# Designing a minibinder against a Solanaceae cystatin

The target is a cystatin domain-containing protein from Solanaceae.

Target sequence: MAGNSCTEKGSPPEKKLKVEDKDNLTEEKGKEYYDPDDWMTWPNKDVFIKYYQQLRESDGFEFDEYPGSCMFAPIYPMIGFERFPEFVDEIKSYASMAIKKYFGNDGKERDIKEIVRINAGGCRDFTYYITFKIDNDGNEETFQAKVEDTIENTIEIPICRHKV

Starting minibinder: MKEFIEEVKKEVIKKLKDKELKKEIIELIESGEGEEAIELLWSKLNKFEYDPEKEGKLTAKNKKRLITRAIFELLQEILKKQ

Predicted starting complex, target first:
Amino acid sequence: MAGNSCTEKGSPPEKKLKVEDKDNLTEEKGKEYYDPDDWMTWPNKDVFIKYYQQLRESDGFEFDEYPGSCMFAPIYPMIGFERFPEFVDEIKSYASMAIKKYFGNDGKERDIKEIVRINAGGCRDFTYYITFKIDNDGNEETFQAKVEDTIENTIEIPICRHKV
Amino acid sequence: MKEFIEEVKKEVIKKLKDKELKKEIIELIESGEGEEAIELLWSKLNKFEYDPEKEGKLTAKNKKRLITRAIFELLQEILKKQ
């Protein structure tokens, strides 16, 4: 069992105990407080704050800037994914599964026209936040699908919706 | 799992100090052969060798996917500087 090293927790972490225990540094000269295990002390903390807010508002699908550090920003944009054609095919298969679930078995074929954005994350699962376009009876529509590839090798699709 | 991702990233960064390897990885990715770049990096990460007898099929799949994730996170740094 992987134990309890990670739970299904998407919230910003609280301050980590693994701080350098050189507390004497704060007494020597009023040194600027910086803790490598506490992103709230980092120069780019405002990027983290905005990142978490945007993730919360978009259910993981959209944020303007990735602050770095997978320890504290576990959902990351897959920049350059189009250079990985086998991965793109995999993501398109997930998008196809999501669209079939969304519309049901109505006998219509809806091609995946384009993968627009992929964010990836998850603690114990491999989760993809896919923004993509379909051809629905000649009309282009943009969708968002959250797809979980679980450690039990099952595919779950907790979200599939139109992008507004 | 996050500790594993950071450990993998440290090893990848260490391997990419080899300027010729780094150039080859970047060229593969930019030419649309990203899976080849992943396989090349994977071949250099002996510390994380897959052994299905010892680690099970699910664990090996997860390790490769974590290496892929680490590579994508590092790509953000490289592409951002473009």

Every structure and outcome here is a model's prediction, untested by experiment.

## The binding face of helix 4

How does R69E, in the starting binder's helix 4, look for binding?

Prediction: Poor; binding deteriorates sharply. Binder R69 lies against target Y76 and F126, and with glutamate there the binder cannot be placed reliably. A short, negatively charged side chain probably suits this aromatic patch badly.

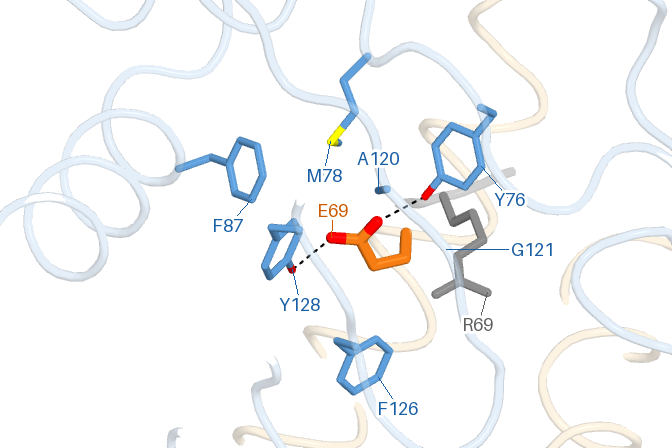
R69E near target Y76, F126 and Y128, with the old side chain gray, the new one orange and target residues blue. These views use one predicted model apiece and draw its polar contacts as dashes; the discussion ignores those that don't recur across predictions.

If the K9F/R65F variant were made, would it lose grip on the target?

Prediction: Yes, its grip would loosen. In binder helix 1, F9 reaches target M71, where K9 only grazes target C70. In helix 4, F65 still meets target F126 but cannot form arginine's salt bridge with target D149. The binder shifts and finds new hydrogen bonds to the target backbone. The lost charge pair may outweigh these, although neither substitution is tested alone.

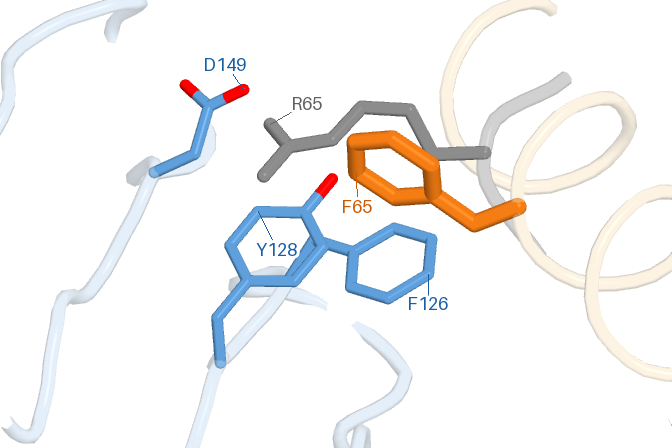
R65F beside target F126, Y128 and D149, with the old binder laid onto the new pose.

Rate Q76D/L79K: helps, hurts, or neutral?

Prediction: Hurts badly. Both original residues, near the end of binder helix 4, rest against target I79, and the variant has no dependable binding arrangement. Placing charges against a hydrophobic side chain is a likely cost, but either substitution could be responsible.

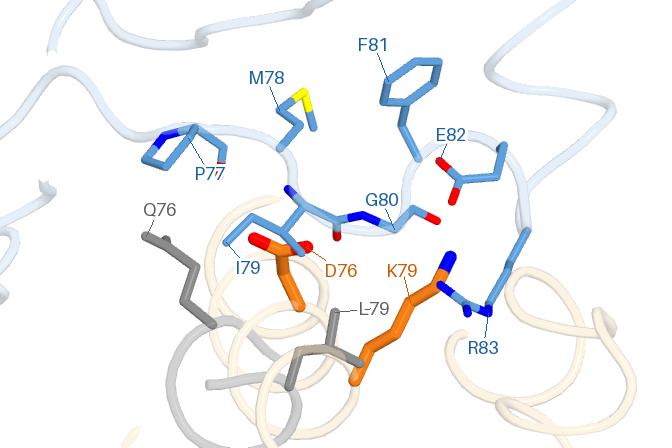
Q76D/L79K near target P77, M78 and I79, with the variant laid onto the earlier pose.

## Helix 3 and its neighbours

How does E35Y/L79K look for binding?

Prediction: Poor; binding falls far below that of the starting design. E35, in binder helix 3, touches target F84 and E86 and hydrogen-bonds to the backbone of target E86 and F87. Tyrosine removes the carboxylate, while lysine replaces the leucine that meets target I79. No convincing complex emerges, and the two effects cannot be separated.

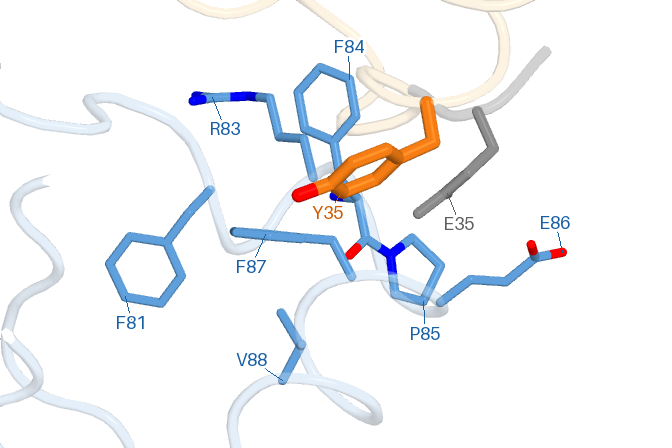
E35Y near target F84, E86 and F87, with the variant laid onto the earlier pose.

Would the G34V variant lose grip on the target?

Prediction: Yes, its grip would loosen greatly. G34, in binder helix 3, forms a backbone-to-backbone hydrogen bond with target R83, whereas the valine variant finds no reliable placement. Having no side chain probably lets glycine approach more closely than branched valine can.

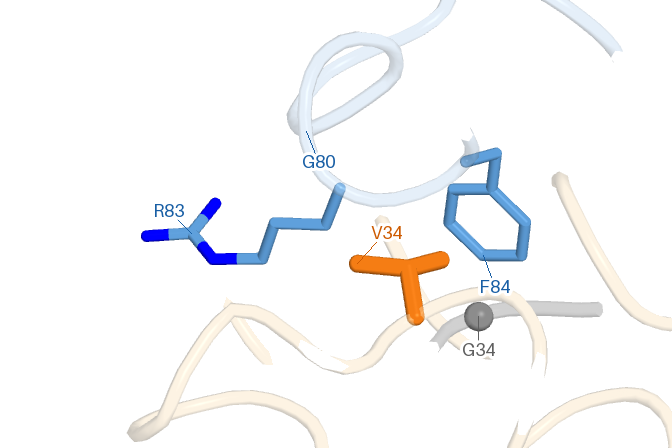
G34V near target G80, R83 and F84, with the variant laid onto the earlier pose.

Rate E6I/R69T: helps, hurts, or neutral?

Prediction: Roughly neutral, so the starting design stays. Binder position 6, in helix 1, goes from brushing target C70 to touching target E8. Binder T69 keeps contact with target Y76 but loses F126. As the binder shifts, its E73 gains a hydrogen bond to target S69 and its K61 loses one to target N153. Arginine seems replaceable here, suggesting that R69E suffers mainly from its negative charge, though E6I could be compensating.

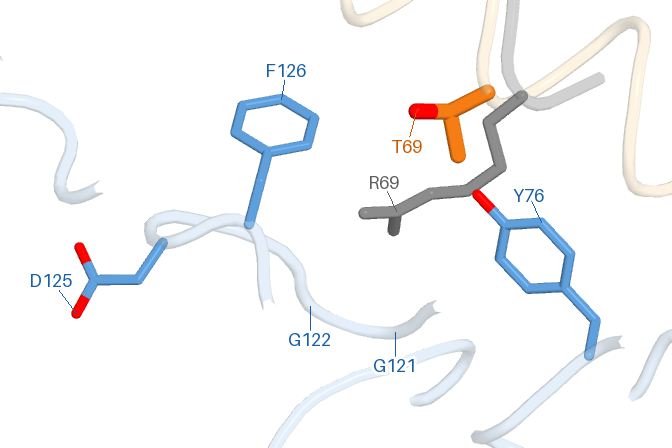
R69T beside target Y76, D125 and F126.

How does M1I/G34V look for binding?

Prediction: Poor; binding deteriorates severely. M1, at the binder's N-terminus, lies against target C123 and R124, and binder G34 bonds to the backbone of target R83. The variant yields no trustworthy complex. G34V does this alone, so the result shows only that M1I fails to rescue it.

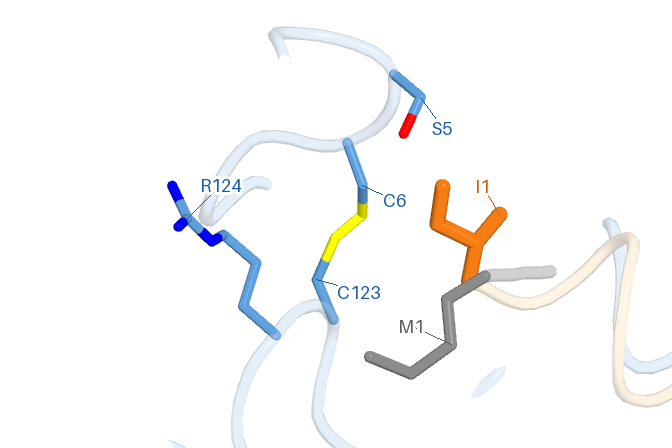
M1I near target C123 and R124, with the variant laid onto the earlier pose.

## Charged and polar contacts on helices 3 and 4

If the R65K/Q76N variant were made, would it lose grip on the target?

Prediction: No, its grip would tighten, and this becomes the best design so far. Binder K65 keeps the salt bridge with target D149 and the contact with F126, adding a salt bridge to target E90 and a hydrogen bond to Y128. Binder N76 exchanges glutamine's contact with target I79 for packing against P77 and a hydrogen bond to its backbone. Both substitutions keep their chemistry in a shorter side chain, which may fit the shifted pose better. Their separate shares are unknown.

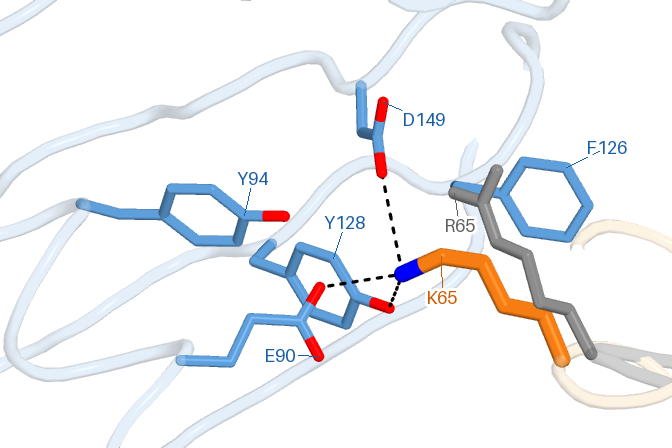
R65K among target E90, F126, Y128 and D149.

Rate E35K, added to R65K/Q76N: helps, hurts, or neutral?

Prediction: Hurts greatly. Binder E35 sits close to the like charge of target E86, yet reversing its charge leaves the binder without a credible position. The hydrogen bonds to the backbone of target E86 and F87 probably matter more than the repulsion: a carboxylate can accept bonds from backbone NH groups, and lysine's side chain cannot.

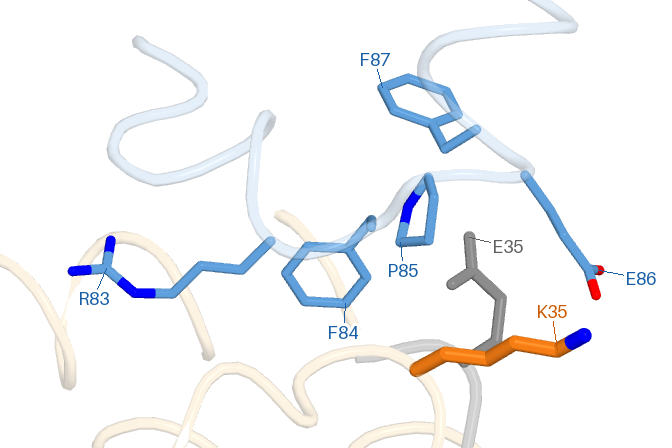
E35K near target F84, E86 and F87, with the variant laid onto the earlier pose.

How does E30Q/K65V look for binding?

Prediction: Poor; binding drops steeply. Position 30, in binder helix 2, only skims target R83 with either residue. Binder V65 still touches target F126 but loses the salt bridges to E90 and D149 and the hydrogen bond to Y128, and the binder shifts. Together with K9F/R65F, this suggests that position 65 needs positive charge as well as packing, although neither variant isolates it.

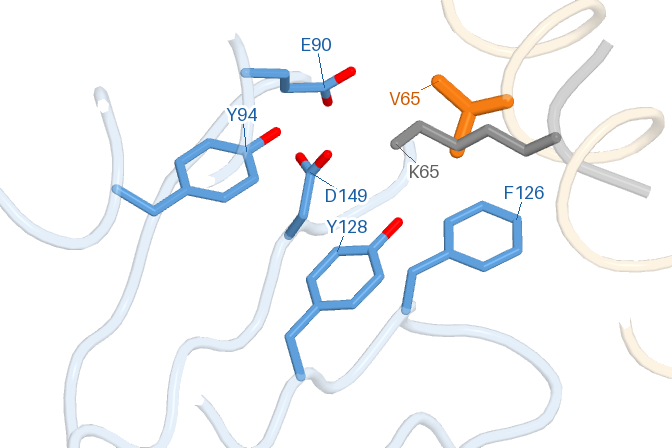
K65V among target E90, F126, Y128 and D149.

Would the E6K/E35D variant lose grip on the target?

Prediction: No, it would hold more tightly, and both substitutions join R65K/Q76N in the best design so far. Binder D35 keeps glutamate's contacts, including the hydrogen bonds to the backbone of target E86 and F87, and also touches target P85. The shorter acid may seat helix 3 more snugly. Binder position 6 has no lasting target contact before or after, but its charge reversal could still contribute.

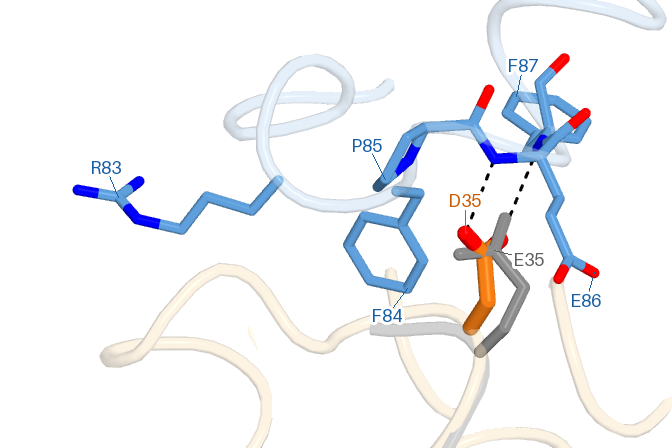
E35D beside target F84, P85, E86 and F87.

## Packing along helices 4 and 1

Rate L66A: helps, hurts, or neutral?

Prediction: Hurts. Leucine and alanine at this helix 4 position both touch target F126, but alanine offers the ring less hydrophobic surface. Salt bridges from binder K61 to target D149 and from binder K65 to target E90 also disappear. Leucine's bulk may help hold this stretch of helix in place.

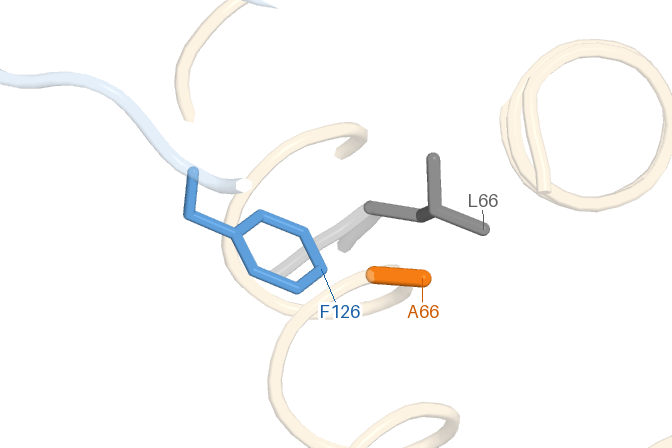
L66A beside target F126.

How does R69D/F72M look for binding?

Prediction: Poor; binding is much weaker. In the best design so far, binder R69 touches target Y76 and bonds to the backbone of G122. Binder D69 instead hydrogen-bonds to target Y128 and, through its own backbone, to Y76. Binder F72 nestles among target Y76, M78, I79, F81 and F84, while methionine loses Y76 and I79 and gains F87. The result echoes R69E in suggesting that an acid is unwelcome at position 69, though losing the aromatic ring may also cost.

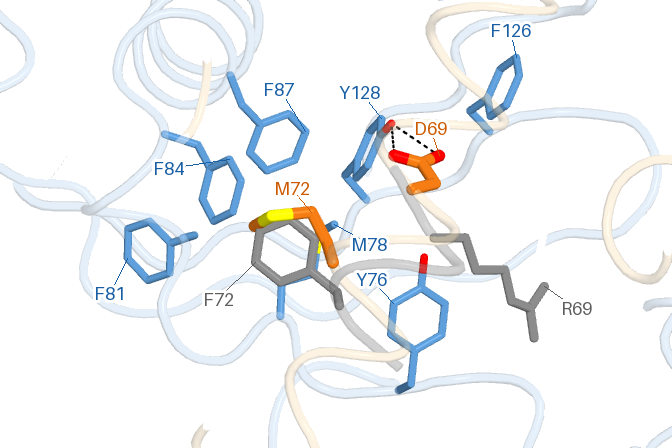
R69D/F72M among target Y76, M78, F81, F84, F87 and Y128.

If the I5Y variant were made, would it lose grip on the target?

Prediction: Yes, its grip would loosen. I5, in binder helix 1, leans on target R124, whereas tyrosine finds no consistent partner. The binder shifts, and its K61 loses its links to target D149 and N153. The larger ring may fit this edge poorly and so disturb distant contacts.

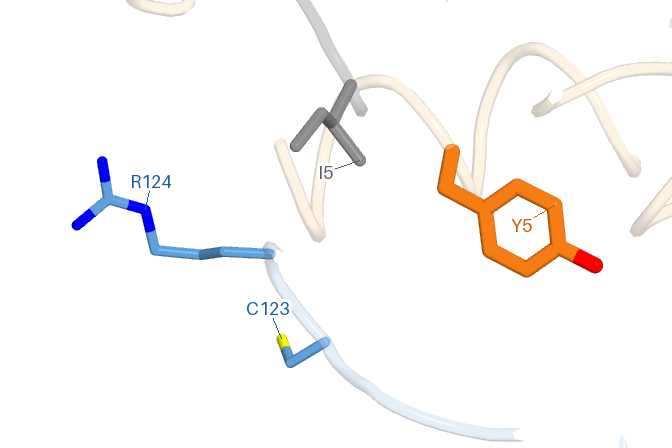
I5Y near target C123 and R124.

## Around target Y76 and F84

Rate I38L/E73K: helps, hurts, or neutral?

Prediction: About neutral, and the pair is not carried forward. Either residue at position 38, in binder helix 3, touches target F84. In helix 4, K73 keeps glutamate's contact with target Y76 and adds C70, but gives up target S69 and the hydrogen bond to Y66. Elsewhere, binder I5 gains contact with target I151, while binder D35 loses its bond to the backbone of target F87. Gains and losses may be cancelling.

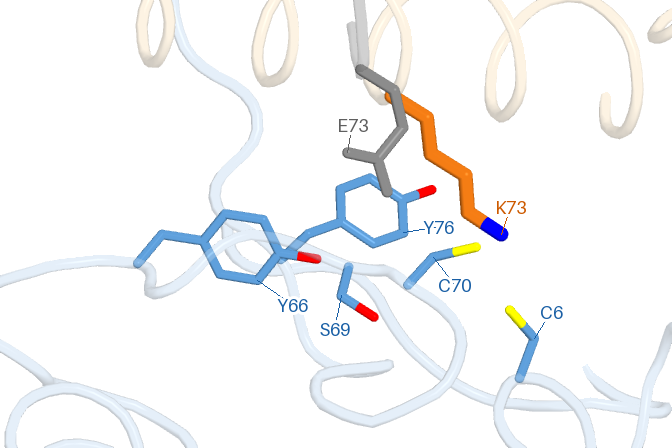
E73K near target Y66, S69, C70 and Y76.

How does L66R/N76Q look for binding?

Prediction: Poor; binding deteriorates greatly. Binder R66 still meets target F126, but brings charge to a hydrophobic contact. Binder Q76 leaves target Y66 and P77 for M78 and I79, bonding to the backbone of I79 instead of P77. The pose moves, and binder D35 loses its bond to target F87. Since the starting design accommodates Q76, L66R may account for part of the damage, but neither is isolated.

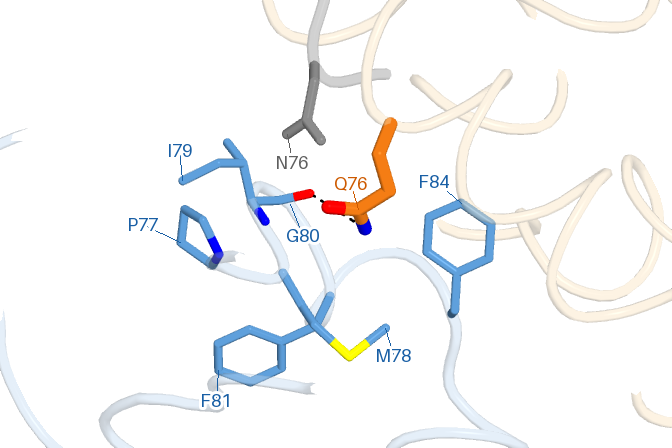
N76Q near target P77, M78 and I79, with the old binder laid onto the new pose.

If E73K alone were added to the best design so far, would it lose grip on the target?

Prediction: No, its grip would tighten, and the substitution is kept. Binder K73 stays against target Y76 while losing glutamate's contacts with Y66 and S69. Binder N62 now touches target I151 and bonds to its backbone, but binder K61 loses its salt bridge to target D149. These mixed changes do not clearly explain the gain. Comparison with I38L/E73K does suggest that leucine at position 38 offsets the benefit.

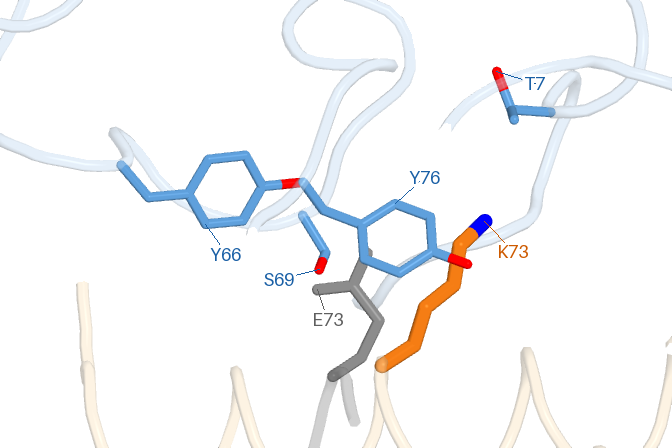
E73K near target Y66, S69 and Y76.

## The whole interface

The best design overall carries E6K/E35D/R65K/E73K/Q76N and is predicted to bind far better than the start, with a confidently modelled interface.

Final sequence: MKEFIKEVKKEVIKKLKDKELKKEIIELIESGEGDEAIELLWSKLNKFEYDPEKEGKLTAKNKKKLITRAIFKLLNEILKKQ

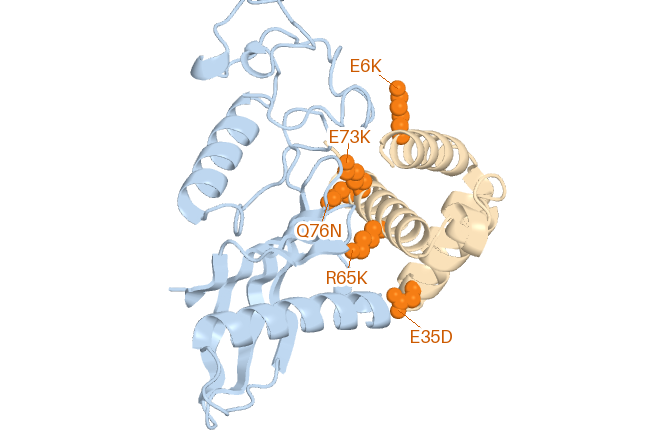
The final complex, with the target pale blue, the binder pale orange and side chains that differ from the start as orange spheres.

The predictions favor a hydrophobic core in which binder F72 sits among target M78, I79, F81, F84 and F87, while binder I29, I38, I71 and L75 gather around target F84. Much of this rests on modelled contacts alone. Comparisons between variants support leucine at binder position 66, against target F126, and isoleucine at positions 5 and 38.

Around that core, they favor glycine at binder position 34 for a close approach to target R83, and an acid at 35 to bond with the backbone of target E86 and F87. Position 65 does best with a positive charge facing target E90 and D149, position 73 with lysine against target Y76, and position 76 with a short amide at the backbone of target P77. The specific choices D35, K65 and N76 each arrive with a partner substitution, so their individual benefits are less certain than that of K73.

The predictions argue against an acid at binder position 69, valine at 34, lysine at 35, alanine at 66 and tyrosine at 5. Paired substitutions also caution against hydrophobic replacements at 65 and against charges at 66, 76 and 79.